The target is a NUDIX hydrolase, from a family of enzymes that cleave nucleoside diphosphate derivatives. Its site combines aromatic and aliphatic side chains with a cluster of glutamates, spread over helices, strands and loops.

Target sequence: MSFDLPRNVILPVDAIDVRLDPGPHPFARDNAEAIAENWQHEIAANPALFDGMVVLLSQLAYRDNRLAGRCHAVNYSTFMLWRKRRENSGAEHAYAHAMLVAADNALVAIRMGPHTVNAGRVYFAAGSFEPVDFRDGLVDVDFNMIREVREETGLDLSGAHRGKRYHAMSTNSGTVIFRRYHAAAPADEIAQRISAFVATETEPEIDGPVIIRHAADLPVGLSPHMKPLIEWHFANGS

Starting binder, a two-helix minibinder of 67 residues: MSEEERERELERLIREMIKTIRKFPRMQMHIMQGLYFGGNDEGLREYHDRLLRYLRRLLREYERVAR

Predicted structure:
Amino acid sequence: MSFDLPRNVILPVDAIDVRLDPGPHPFARDNAEAIAENWQHEIAANPALFDGMVVLLSQLAYRDNRLAGRCHAVNYSTFMLWRKRRENSGAEHAYAHAMLVAADNALVAIRMGPHTVNAGRVYFAAGSFEPVDFRDGLVDVDFNMIREVREETGLDLSGAHRGKRYHAMSTNSGTVIFRRYHAAAPADEIAQRISAFVATETEPEIDGPVIIRHAADLPVGLSPHMKPLIEWHFANGS
Amino acid sequence: MSEEERERELERLIREMIKTIRKFPRMQMHIMQGLYFGGNDEGLREYHDRLLRYLRRLLREYERVAR
């Protein structure tokens, strides 16, 4: 079974052994012509699209508090067709969230900018896995999380205190891997620094920070996967 | 402007152009952050146009300083 893990529940993860396979993803191989045809349609409708490299899973399993899996570098064009076909594709995607915890125990998320695909949506600063996130073929999830936070918010989390373990949740929208990153400052100070970064960028990726202070504090635009993560945080202590 | 000042300014402009160019692919990659919300095609086109206008301004300033 290519994907063998509990769904819609937050799982403790002590180790992540997801490896980048140099070969083509089976979905990309089996659908090459359809991918090319769909891509021509997509770029005709939106010439600004870029066919960059992303990562798509072919296998993922959870056993003994470990995630193990296989993924492949694919073009964004492959991902776009995959999203239209989802079921019975033999493919899934994963992404990571640095769960930014302020000194006052609030969560600091971001709102995506108006010129992004996810415009106005609220989640933690993050981006897709890319080949640069792998070391000897093994995913470096913390490297990805720190890189994406720096790019979107200007914050440097490389020295922040990290939670002891990862957690993961798999839904019909993919698998989020997350880990607490504890900042030394209260949420208002962190938000001010993010806002200052956004103000100095000519074309920022995000609109700004979003502070979440308790489980019932569900901001407008919150992405569905975020609610269980927020509830988990406030129910499980810092 | 001294030759050292010119070189520093040209380097600054090159770094800013590279930074701006790198923003083109990043906007669409956020779709993979666990949710598909449909395209924001008009927003993406507007952002693309804004980035191109900014790159053109940076290029003109580069040419002025390099003169």

All structures and binding outcomes here are computed predictions, not measurements. Each variant is built on the best design so far, called the reference, and compared with it. Replacements are always in the binder.

With K19P and M27H together, predicted binding goes down. In the reference, binder K19 forms a salt bridge with target E201, and M27 rests against target T116 and E205. The variant cannot be placed reliably, so its contacts are unknown. Proline removes the charge and may disrupt the first helix, but either replacement could be responsible. Neither is kept.

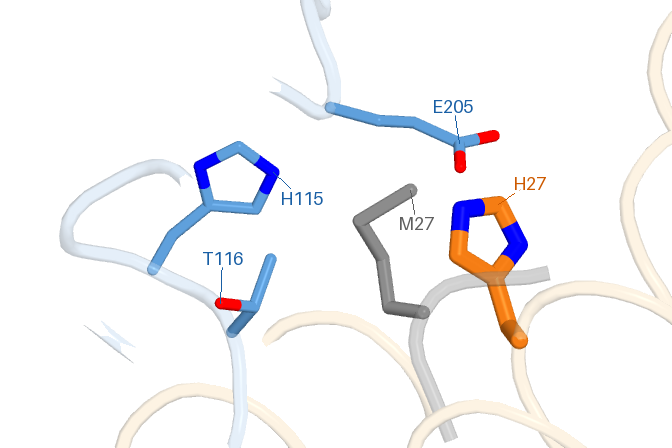
M27H near target H115, T116 and E205, with the old side chain gray, the new one orange and target residues blue. Dashes in these pictures mark polar contacts in a single prediction; some don't hold up in repeat predictions, and the text doesn't count them.

Q28M, compared with the reference, produces about equivalent predicted binding. The glutamine, in the first helix, lies against target L49, F50 and Y76 and hydrogen bonds with the F50 backbone and Y76. Methionine retains packing with F50 and Y76 but neither bond. New contacts elsewhere, such as binder L44 with target L49, may compensate. Q28 stays.

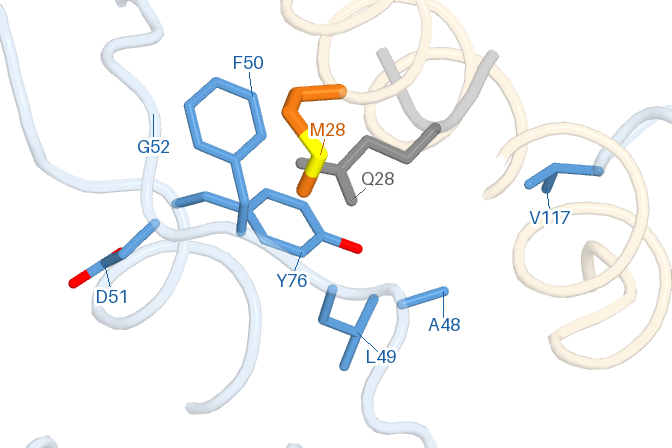
Q28M beside target L49, F50 and Y76.

The M29Y variant brings no real gain or loss in modelled binding. Like methionine, tyrosine at this first-helix position touches target V54 and bonds through its backbone to S128. It adds contact with target Y76 and a hydrogen bond to the M53 backbone, while binder M27 and I31 lose some packing. These changes may cancel, and the reference stands.

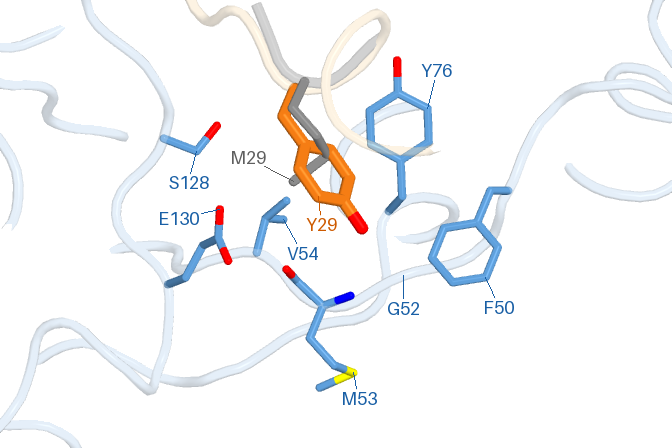
M29Y among target M53, V54, Y76 and S128.

Against the reference, L35F with Y36Q likely ties on predicted binding. Both positions lie late in the first helix and only graze the target. Afterwards, F35 merely brushes target R83, and Q36 has no stable partner. Exchanging one loosely engaged pair for another plausibly changes little, and neither replacement is kept.

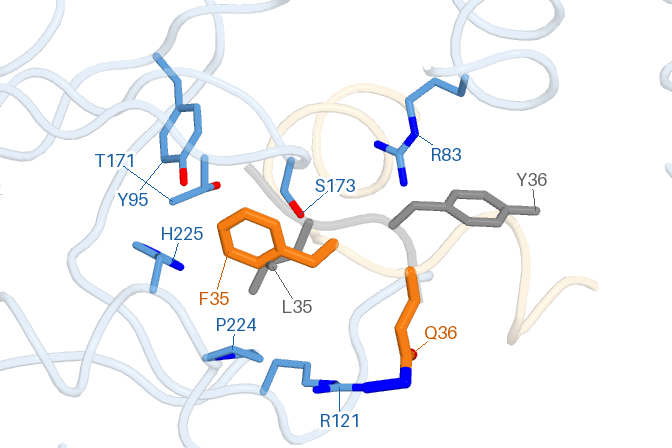
L35F and Y36Q with target R83, Y95 and S173.

For the variant with Q28Y and Y47F, modelled binding probably persists unchanged. Y28 preserves the packing with target L49, F50 and Y76 and the bond to the F50 backbone. In the second helix, F47 lacks the hydroxyl that bonded to the target E203 backbone. The binder also shifts, bringing its M29 against target S128 and E130, which may offset that loss. The starting design remains the reference.

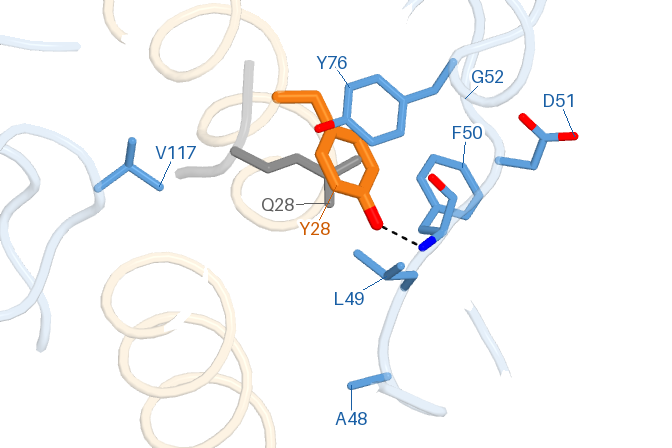
Q28Y beside target L49, F50 and Y76.

With P25F and L35M, predicted binding goes up. In the first helix, P25 touched target F50, whereas F25 reaches both F50 and E130. M35 settles against target F79, W82 and R86, where leucine had made only glancing contacts. A flexible sulfur-containing chain suits aromatic surfaces, and the larger ring at 25 covers more of the target, so either could contribute. Both enter the new reference.

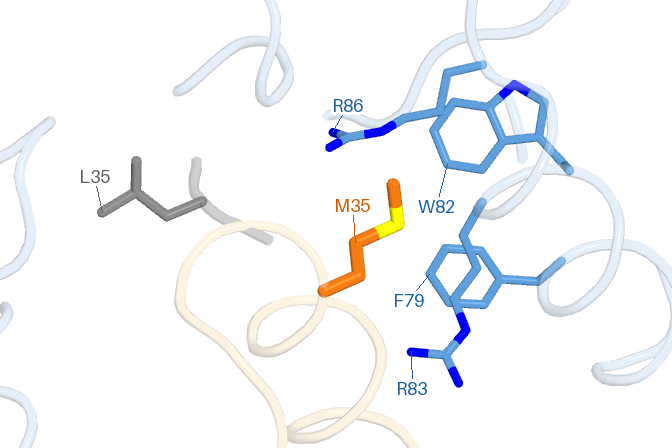
L35M near target F79, W82 and R86, with the old binder laid onto the new pose.

F37V with G38Y produces computed binding roughly equivalent to the reference. Binder F37, ending the first helix, lies against target S223 and P224, while the smaller valine only skims V117. Tyrosine in the adjoining loop finds no lasting contact where glycine had grazed target V117 and N118. Hydrogen bonds gained by binder Q28 and N40 may balance the lost packing. The pair is set aside.

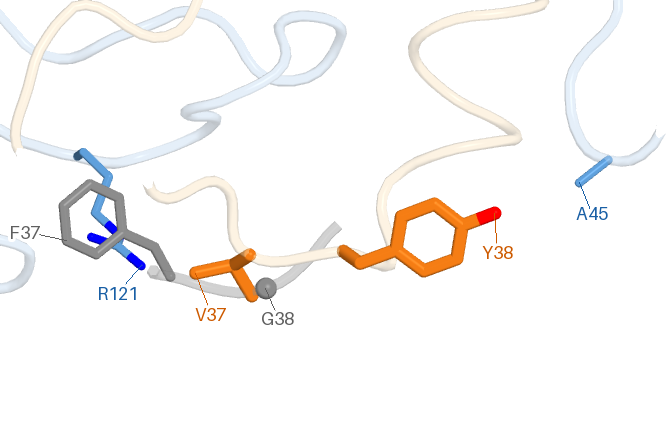
F37V and G38Y with target A45 and R121, the old binder laid onto the new pose.

The Y47R variant is a keeper, predicted to bind the target better. Tyrosine lay against target H115 and E203 and bonded to the E203 backbone. Arginine retains that bond, adds another to the P204 backbone, lies along T116, E203 and E205, and forms a salt bridge with E203. A long, positive hydrogen bond donor appears well matched to this acidic loop. This becomes the reference.

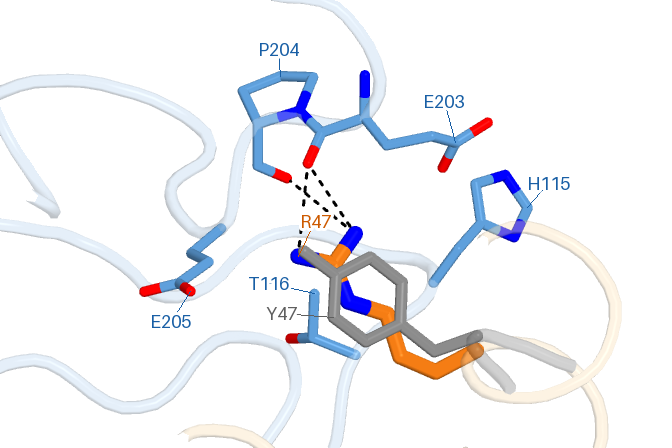
Y47R among target T116, E203, P204 and E205.

Against the reference, F24M with Q28M likely loses on predicted binding, by a wide margin. Binder F24 only brushed target F50, and M24 has no steady partner. M28 still touches target L49 and Y76 but gives up F50 and both hydrogen bonds. Since Q28M alone was tolerated in the starting design, the loss may reflect position 24, the combination or the changed background. Both are dropped.

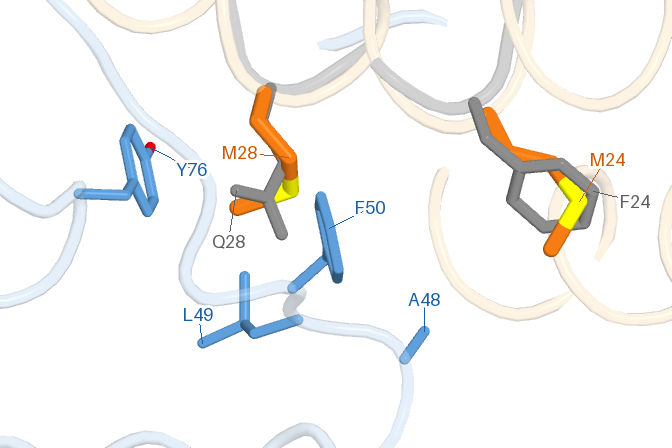
F24M and Q28M near target A48, L49, F50 and Y76.

For the Q33M variant, modelled binding probably deteriorates. In the reference, this first-helix glutamine sits loosely by target Y95, Y123 and the loop from A126 to S128. Methionine makes firmer contact with both tyrosines, but binder Q28 loses its bond to target Y76, and binder E46 its packing with H115. Those losses may outweigh the gain, or an amide may better suit the nearby loop backbone. Q33 stays.

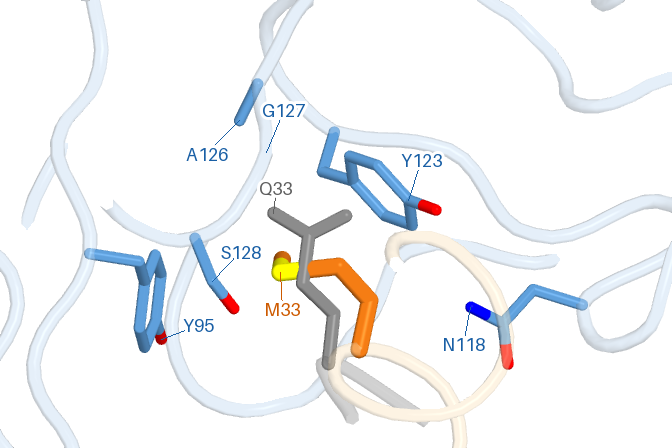
Q33M beside target Y95, Y123, A126 and G127.

With K23R and R50E, predicted binding goes down sharply. R23 keeps the lysine's salt bridge to target E201 and adds one to E205. In the second helix, however, E50 loses the arginine's packing with target H115 and its salt bridge to E203. Placing a negative charge by this acidic loop is a plausible cause, though the replacements are not separated and binder R22 also loses its bridge to target E130. Neither is kept.

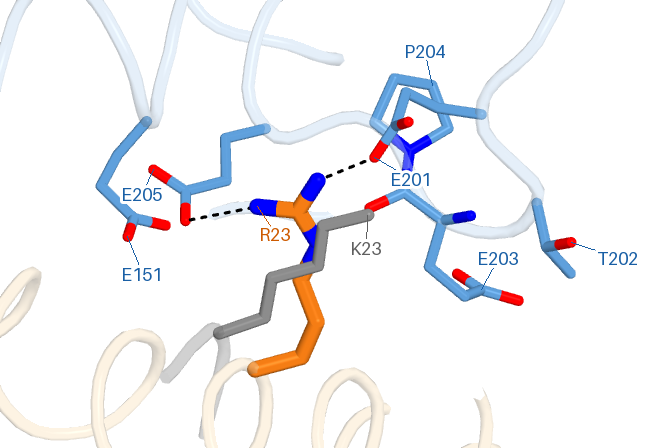
K23R near target E201, E203 and E205.

F24H with E46Q produces much the same predicted binding as the reference. Where phenylalanine grazed target F50, histidine hydrogen bonds to the A48 backbone. Q46, in the second helix, gives up the glutamate's bond and packing with target H115. The binder shifts, with its F25 gaining contacts and its H30 losing some, in what looks like an even trade. The reference is unchanged.

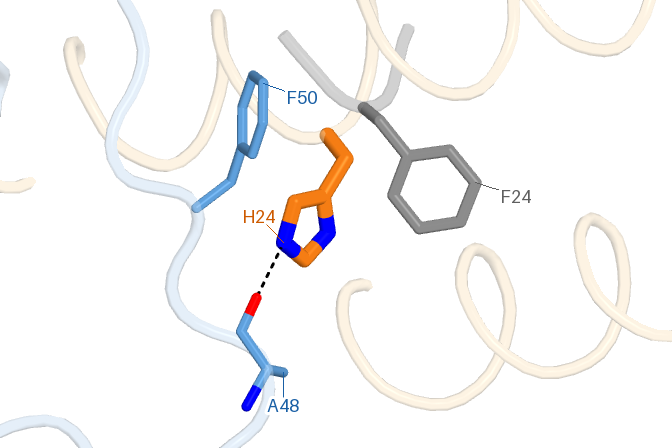
F24H beside target A48 and F50.

The variant with Q28F and Y36V is dropped, as it is expected to bind worse. F28 lies against target A48, L49 and F50 but loses Y76 and the glutamine's hydrogen bonds. In this reference, binder Y36 bonds to target H93 and packs against Y95, S173 and G174, whereas valine hardly reaches the surface. Both replacements remove polar interactions, and either may account for the decline.

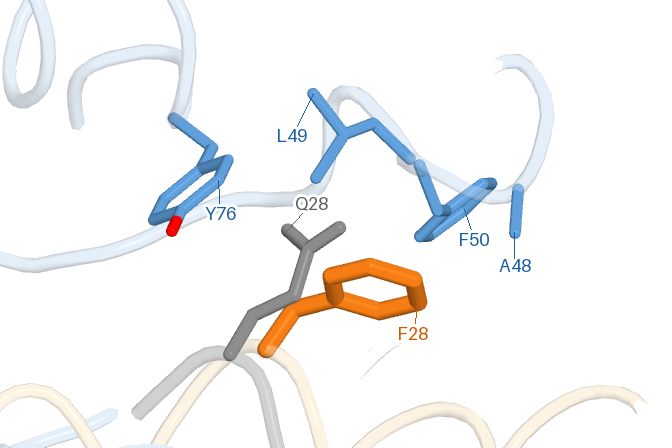
Q28F among target A48, L49, F50 and Y76.

Against the reference, R45F likely loses heavily on computed binding. This second-helix arginine touches target P47, and phenylalanine spreads across N46, P47 and A48. Elsewhere, binder M35 loses target W82 and R86, and binder E46 no longer packs against H115. The rigid ring may gain local contact at the expense of how the whole binder sits. It is not carried forward.

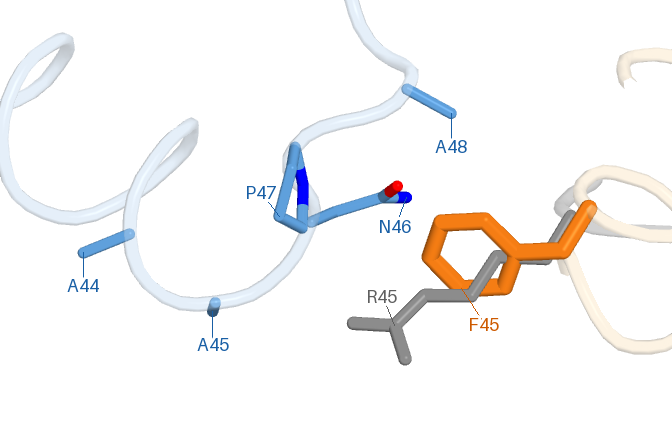
R45F against target N46, P47 and A48.

For the variant with K19E and R22K, predicted binding probably deteriorates a great deal. Along the first helix, K19 formed a salt bridge with target E201, and R22 with E130 and E151. Neither new side chain holds a steady contact. Glutamate may be repelled by E201, while lysine keeps the charge but lacks arginine's reach and broad bonding group. Their shares of the loss are unknown, and both are discarded.

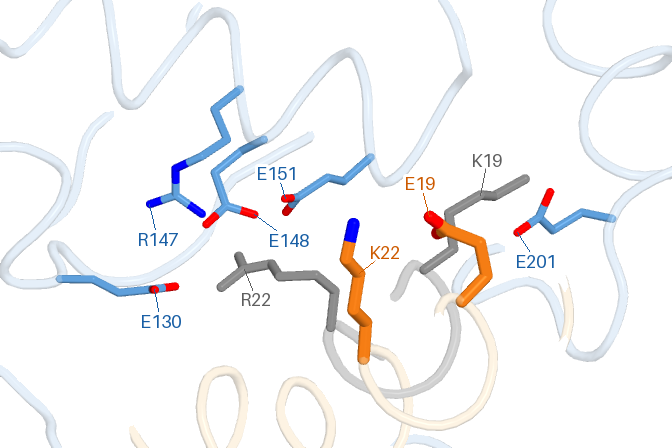
K19E and R22K with target E130, E151 and E201.

With M29L and R45K, predicted binding goes up. Leucine keeps the methionine's contact with target E130 but leaves V54, and lysine gives up the arginine's contact with target P47. These local losses do not explain the gain. However, binder F25 now reaches target G52 and V54, and the binder M32 backbone bonds to target Y95, suggesting that the first helix seats better. Both replacements are kept.

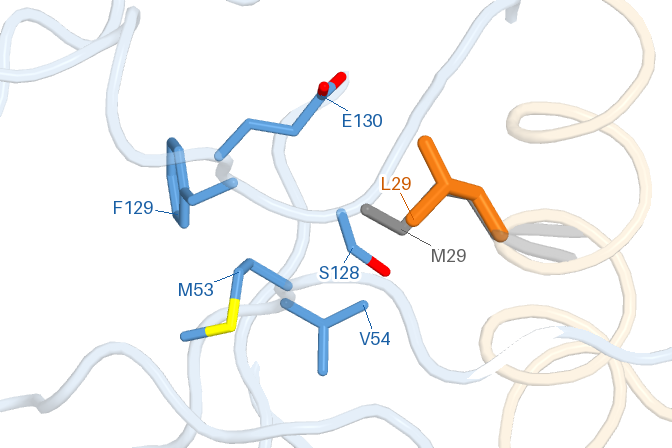
M29L near target V54, S128 and E130.

The best design overall carries P25F, M29L, L35M, R45K and Y47R. It is predicted to bind far better than the start, and its interface is modelled with confidence.

Final sequence: MSEEERERELERLIREMIKTIRKFFRMQLHIMQGMYFGGNDEGLKERHDRLLRYLRRLLREYERVAR

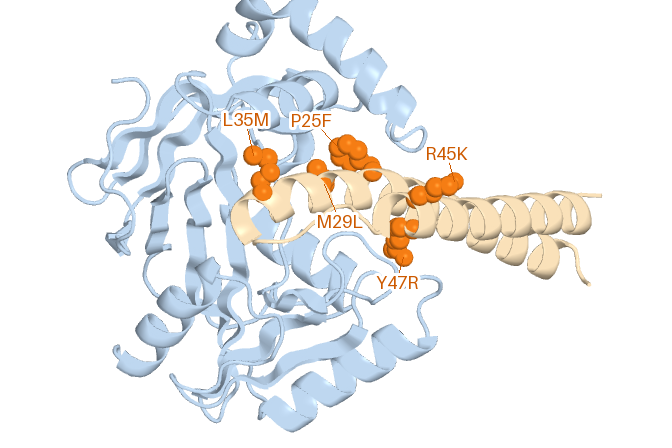
The final complex, with the target pale blue, the binder pale orange and side chains that differ from the start as orange spheres.

The predictions favor, first, positive side chains facing the target's glutamates. Binder K19 and K23 pair with E201, R22 with E130 and E151, and R26 with E148, E151, E152 and E205. Binder R47 and R50 both engage E203. The evidence is clearest for arginine at 47, which helps as a single replacement, while the role of R26 is read from the structure alone.

Second, they favor hydrophobic packing along the first helix, interspersed with polar groups. Binder F25 covers target F50 and V54, M32 and M35 meet the surface around F79, and the rings of Y36 and F37 lie against Y95. Between them, binder Q28, H30 and Q33 supply hydrogen bonds. Leucine at 29 and lysine at 45 are favored as a pair, although they make little direct contact.

The predictions argue against methionine at 33 and phenylalanine at 45, both of which add local packing yet fare worse. With less certainty, because each came with another replacement, they also argue against acidic residues at 19 or 50, proline at 19, and a small side chain at 36. Position 28 tolerates some substitution in the starting design, but no variant that removes its glutamine comes out ahead.